The target is a thioredoxin domain-containing protein from the Patescibacteria group.

Target sequence: MALLEFYGETCPHCVEMMPIIDKLIAEGVAIEKLEVWNNEENAKKMNEVNQNRCPGVPFFLNTKSDQWICGGTDEATLRLWAAGEKIQN

Starting minibinder sequence: SKKNIKFLMSLFKNKPIKSKKEFLRLMKKFLRELKKYASESIYKEARFIKLMAERADNFEEYLEAFREHVLGDLEEELEEDLRRRARR

The two are predicted to dock like this:
Amino acid sequence: MALLEFYGETCPHCVEMMPIIDKLIAEGVAIEKLEVWNNEENAKKMNEVNQNRCPGVPFFLNTKSDQWICGGTDEATLRLWAAGEKIQN
Amino acid sequence: SKKNIKFLMSLFKNKPIKSKKEFLRLMKKFLRELKKYASESIYKEARFIKLMAERADNFEEYLEAFREHVLGDLEEELEEDLRRRARR
């Protein structure tokens, strides 16, 4: 999938993002969620694609546009990210 | 036990950590203490940072993330514990 969210199940910032992510998914945005605090294979995948951009979670990556967000963000920024539009890193 | 945690926190905050090997060695010691005495969420975040740093080219970003997030959360946890004891 083109849109990836790497997250930790009990990470406070990740938990805060969940309502926004659920809203986007309900609207048909194809976000793949990959839990990395309890899943070593997902953590390895994060490390493979991270390119040293984000040392923690949440980490959002658009693999088509190469746009990324490190840390919590707001809904407007996530929508730009999902669309491949310019965001501030 | 909590004295050990505070000592290890002080090492990460106050002393330069100049190599990946040194960072990972100190993280291993810290994870043992965190597993015993810290909340599971703090332990899991610290364990994740160590795992990522093991494979990263630049450990300094992981050191900074550890200082900001894990040590920050741990300081808050210790402060809250102190407040609960004072209320008794």

All structures and outcomes here are predicted, and none comes from a measurement.

## Design 1: E60D

Binder residue E60, in helix 4, has no lasting contact with the target. What does shortening it to aspartate do?

Prediction: The mutation is tolerated, and the starting design remains the template, the best design so far. D60 also stays off the target, which probably explains the lack of change.

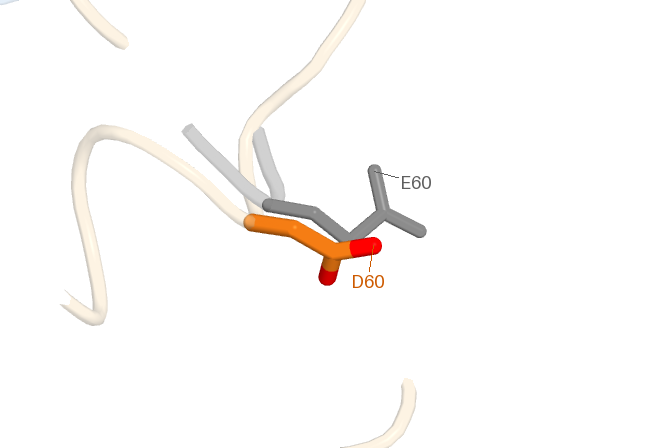
E60D, with no target residue near enough to draw; close-ups show old side chains in gray, new ones in orange and target residues in blue. Throughout, dashed lines are the polar contacts of just the one model drawn; the text counts only contacts that most of the models share.

## Design 2: S41E and K44R

In binder helix 3, S41 hydrogen-bonds to the backbone of target T10, while K44 lies against target W37 and N38 and hydrogen-bonds to the latter. What follows from S41E with K44R?

Prediction: The modelled interface deteriorates, and the binder has no reliable placement. Either larger side chain might disturb these hydrogen bonds.

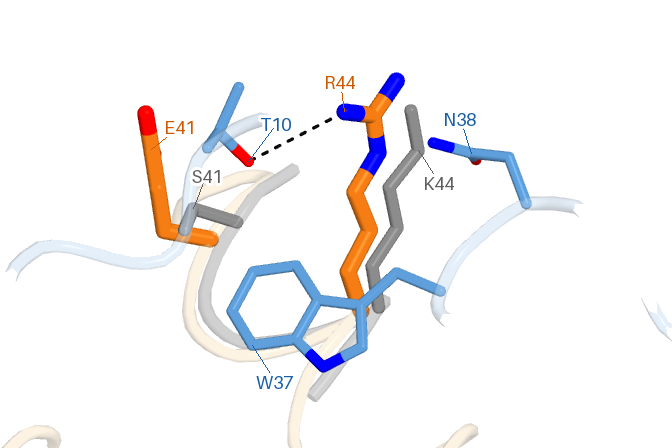
S41E and K44R with target T10, W37 and N38.

## Design 3: F48M and Y62Q

F48 in binder helix 3 nestles among target V36, W37, A43, M46, G56 and V57, and Y62 in helix 4 rests on target P55. How does the binder fare with F48M and Y62Q?

Prediction: Computed affinity decreases sharply, and no dependable binding mode emerges. Losing both aromatic rings probably weakens nonpolar packing, though their contributions cannot be separated.

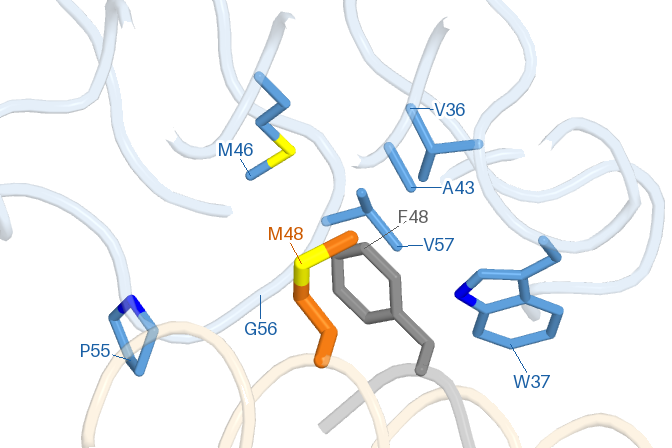
F48M among target residues including V36, W37 and M46.

## Design 4: F48W

What if binder F48 alone becomes tryptophan, in its site beside target V36, W37 and M46?

Prediction: This mutation is severely damaging, leaving the binder's position uncertain. Being aromatic is not enough, and the site may be too tight for the larger ring system.

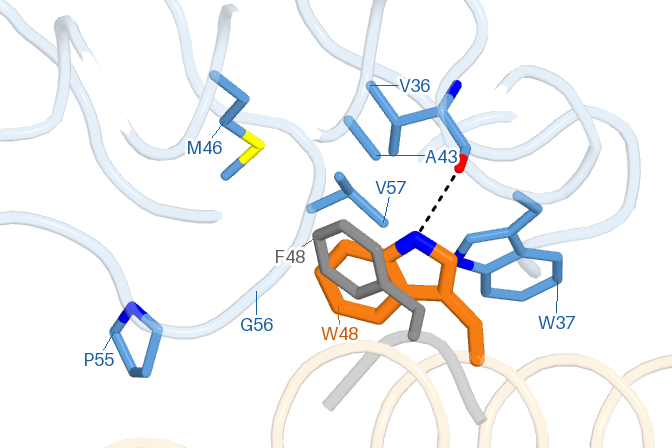
F48W with target V36, W37, M46 and their neighbours.

## Design 5: M52W and E61P

Binder M52, in helix 3, contacts target M46 and N47, and E61, in helix 4, contacts target P55. What is the effect of M52W with E61P?

Prediction: The modelled interface deteriorates greatly, with no clear docking arrangement. Tryptophan could crowd the target, or proline, which lacks a backbone hydrogen-bond donor, could distort helix 4.

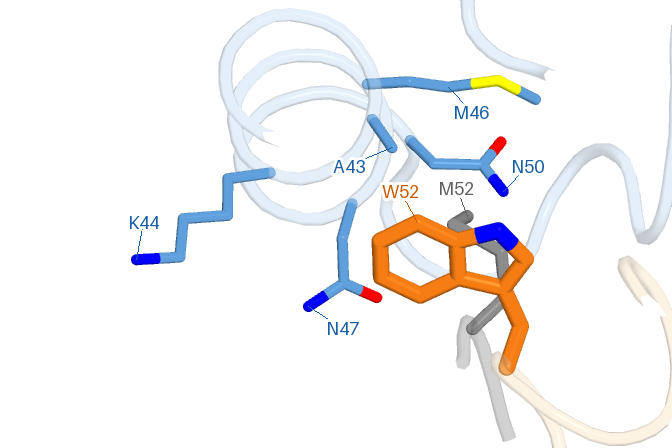
M52W near target A43, K44, M46, N47 and N50.

## Design 6: N58E and E61K

Binder loop residue N58 makes no consistent target contact, whereas E61 leans on target P55. How do N58E and E61K affect the complex?

Prediction: Expected affinity is essentially unchanged, and the template stays. Binder K61 keeps the P55 contact and hydrogen-bonds to the backbone of target N52, which E58 just grazes. An added hydrogen bond need not bring a net gain.

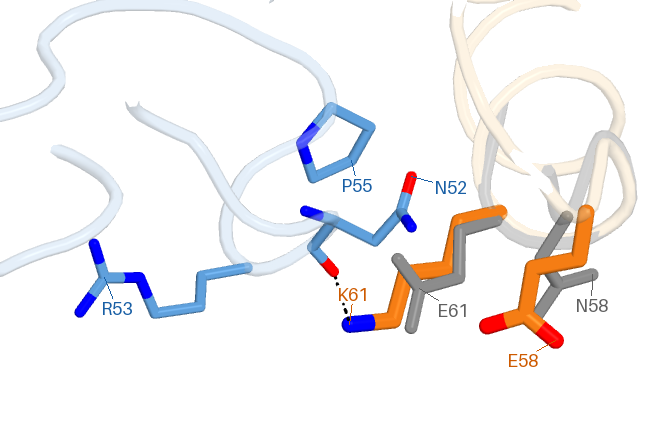
N58E and E61K beside target N52, R53 and P55.

## Design 7: L51K

L51 in binder helix 3 sits against target E40. What happens with lysine in its place?

Prediction: The mutation is advantageous, and this design becomes the template. K51 forms a salt bridge with target E40. A positive charge probably suits this acidic neighbour better than leucine, which offers a carboxylate no polar partner.

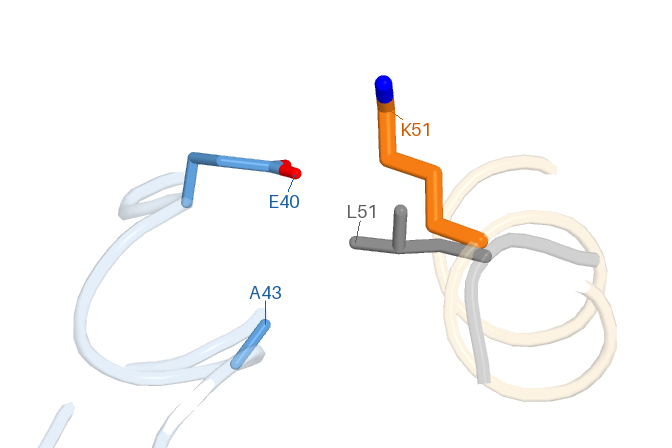
L51K with target E40 and A43.

## Design 8: F48Y

In the new template, binder F48 touches target V36, W37, M46, G56 and V57. What comes of adding a hydroxyl through F48Y?

Prediction: Modelled affinity decreases steeply, and the binder cannot be placed with confidence. The largely nonpolar site may lack room or a hydrogen-bond partner for the hydroxyl. Together with F48W, this suggests a close fit around phenylalanine.

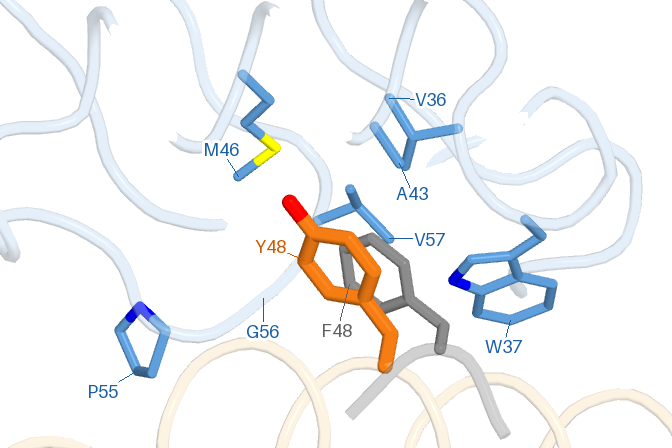
F48Y amid target residues including W37, M46, G56 and V57.

## Design 9: R55S and D73Q

R55 in binder helix 3 forms a salt bridge with target E40 and lies along target K44 and N47, while D73 in helix 4 has no stable partner on the target. What do R55S and D73Q do?

Prediction: The pair is highly damaging, and the bound arrangement becomes unclear. Loss of the arginine's salt bridge and packing is the likelier cause, although D73Q may contribute.

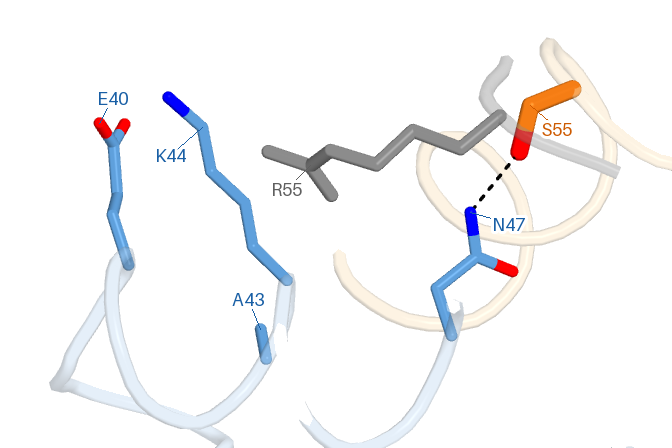
R55S with target E40, A43, K44 and N47.

## Design 10: F48I and A56Q

Binder F48 occupies the site by target W37 and M46, and binder loop residue A56 brushes target N47 and N52. How does F48I with A56Q compare with the template?

Prediction: A large deterioration of the modelled interface follows, without a trustworthy pose. Branched isoleucine may be a poor substitute for a flat ring, but its effect is not isolated.

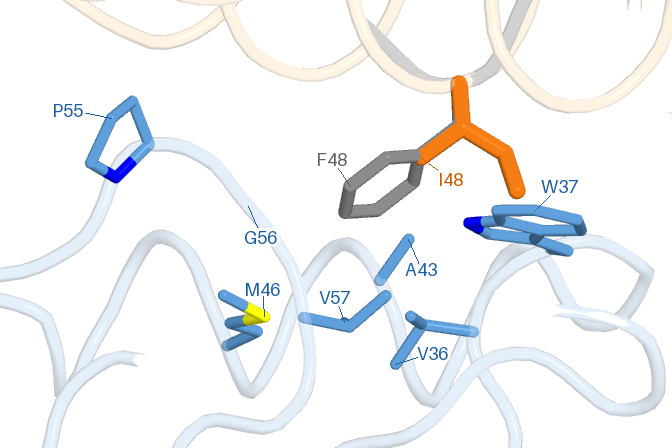
F48I laid onto the earlier design's pose, near target V36, W37 and M46.

## Design 11: S41M and A65F

Binder S41 now only skims target T10 and W37, while A65 in helix 4 sits against target P55. What happens when S41M and A65F enlarge both?

Prediction: Computed affinity decreases greatly, and no convincing complex forms. Phenylalanine may not fit where alanine meets P55, and methionine could carry its own cost.

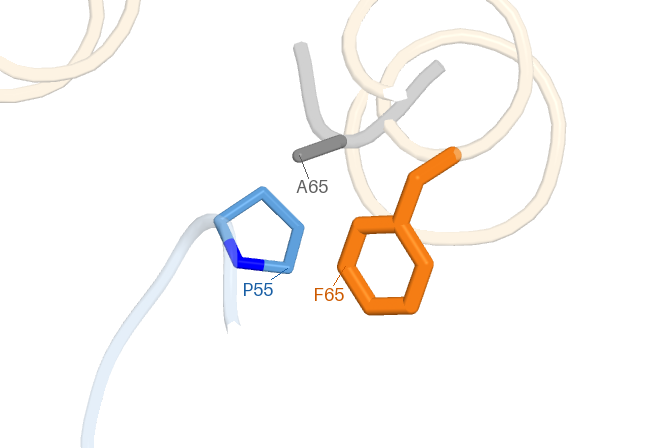
A65F overlaid on the earlier design's pose beside target P55.

## Design 12: S41N and E45R

Along binder helix 3, S41 lightly touches target T10 and W37, and E45 rests on W37. What is the result of S41N with E45R?

Prediction: The modelled interface improves greatly, and both mutations enter the template. N41 packs against target T10 and hydrogen-bonds to its backbone and side chain. R45 retains the W37 contact and hydrogen-bonds to the backbone of target V57.

Elsewhere, binder M52 reaches target P55, and binder D57 and E61 hydrogen-bond to target N52. Binder R47 and M52 lose hydrogen bonds to target W37 and N47, respectively, and binder F48 leaves V57. Asparagine's longer reach may help secure T10, but this design alone cannot assign the credit.

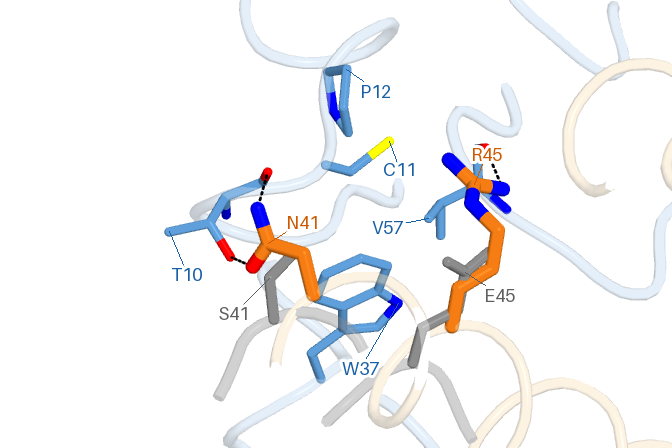
S41N and E45R with target T10, C11, P12, W37 and V57.

## Design 13: F66E and E77G

In binder helix 4, F66 makes glancing contact with target P55, and E77 lies against target P12. Where do F66E and E77G lead?

Prediction: Together they are strongly damaging, and the binding geometry is unresolved. Glycine removes the side chain that meets P12 and may loosen the helix, while a charge at 66 could upset the binder's own packing.

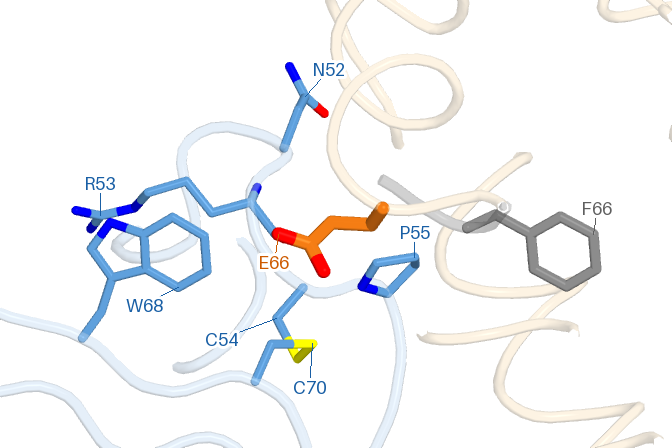
F66E placed on the earlier design's pose, near target residues including P55, W68 and C70.

## Design 14: F48I and F66L

Binder F48 contacts target V36, W37, M46 and G56, while binder F66 just reaches target P55. What if F48I and F66L make both aliphatic?

Prediction: There is a large decrease in expected affinity, with no well-defined pose. Both designs containing F48I fare badly, suggesting that hydrophobicity alone is insufficient at 48, though each carries another mutation.

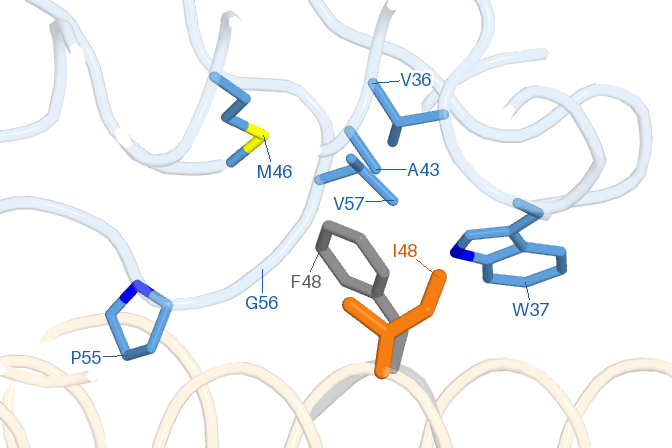
F48I superimposed on the earlier design's pose, by target V36, W37, M46 and G56.

## Design 15: R45M and E77R

Binder R45 touches target W37 and hydrogen-bonds to the target's V57 backbone, and binder E77 meets target P12. How do R45M and E77R turn out?

Prediction: The modelled interface deteriorates. M45 keeps W37 but loses the hydrogen bond, while R77 keeps P12 and adds packing and a hydrogen bond with target H13. With both gains and losses, the contacts do not settle the cause.

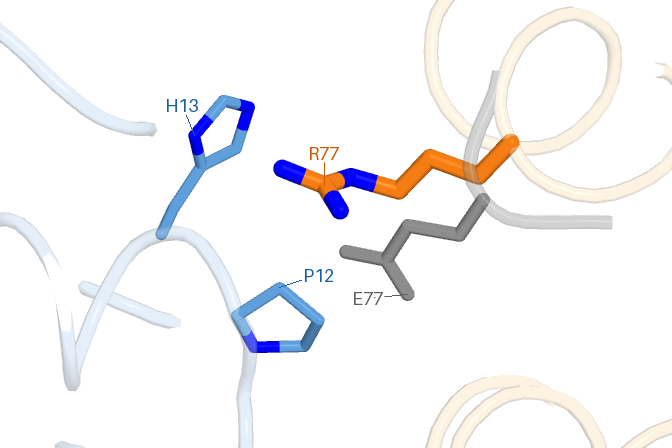
E77R beside target P12 and H13.

## Design 16: K29E and R45E

K29 in binder helix 2 has no persistent target contact, while binder R45 engages target W37 and V57. What does K29E do alongside R45E, which restores the starting residue?

Prediction: Computed affinity increases, making this the template. E29 stays off the target, and E45 rests on W37 without the V57 bond. Binder E76 now hydrogen-bonds to target H13, and binder E77 packs against H13 and bonds to its backbone. Binder N41 loses its bond to the target's T10 side chain, and binder R55 leaves target N47.

The H13 contacts may explain the gain, though their link to either mutation is unclear. Since arginine at 45 proves dispensable here, S41N probably drives the improvement in design 12.

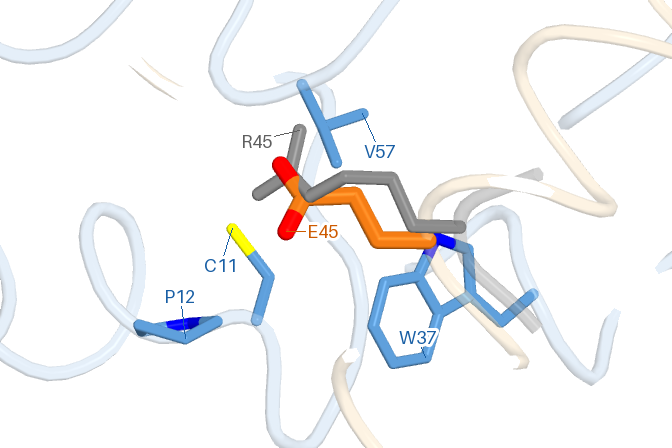
R45E with target C11, P12, W37 and V57.

## Design 17: D57S and N58Y

In the binder loop between helices 3 and 4, D57 hydrogen-bonds to target N52, which N58 only grazes. What changes with D57S and N58Y?

Prediction: The pair is very damaging, so the template is retained. Y58 lies against N52, S57 has no lasting target contact, and the binder shifts. Binder M52, E61 and H69 lose their packing with target P55, N52 and W68, respectively. These losses, with that of the D57 bond, appear to outweigh new hydrogen bonds from binder N41 to target T10 and from binder R47 to target W37 and N38.

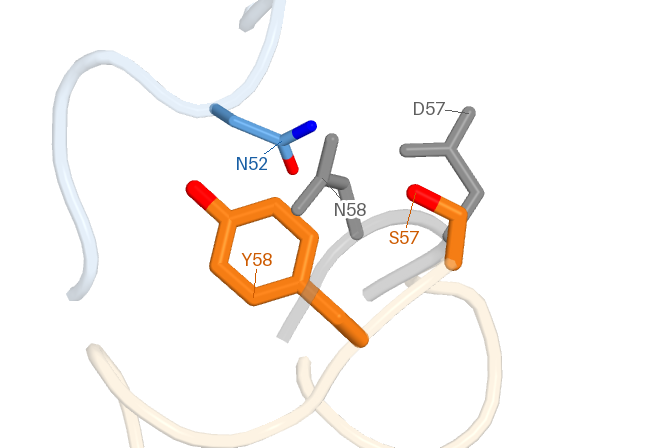
D57S and N58Y next to target N52.

## The final design

Design 16 is the best overall, carrying K29E, S41N and L51K. Its modelled interface is confidently placed and greatly improved over the start.

Final sequence: SKKNIKFLMSLFKNKPIKSKKEFLRLMKEFLRELKKYASENIYKEARFIKKMAERADNFEEYLEAFREHVLGDLEEELEEDLRRRARR

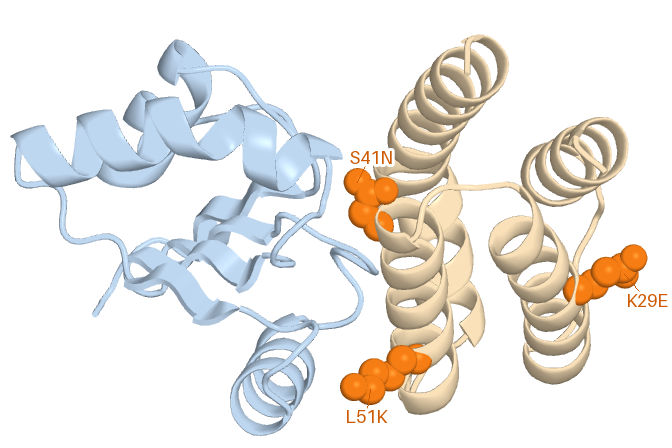
The final complex, with the target in pale blue, the binder in pale orange and side chains that differ from the start as orange spheres.

## What does this target want from a binder?

The predictions favor phenylalanine at binder position 48, against target V36, W37, M46 and V57. Along the same helix, they favor positive side chains at 51 and 55 to pair with target E40, and probably asparagine at 41 to hydrogen-bond to target T10. Binder K44 and E45 lay their long side chains against target W37.

Target P55 is covered by the nonpolar surfaces of binder M52, Y62, A65 and V70, while binder H69 meets target W68 and C70. Acidic hydrogen-bonding residues complete the interface, with binder D57 and E61 at target N52, and binder E76 and E77 at target H13.

The clearest mutations to avoid are F48W and F48Y. On the less certain evidence of paired mutations, the predictions also disfavor aliphatic residues at 48, bulky rings at 52 or 65, proline or glycine in helix 4, and removing the polar contacts of R55 or D57.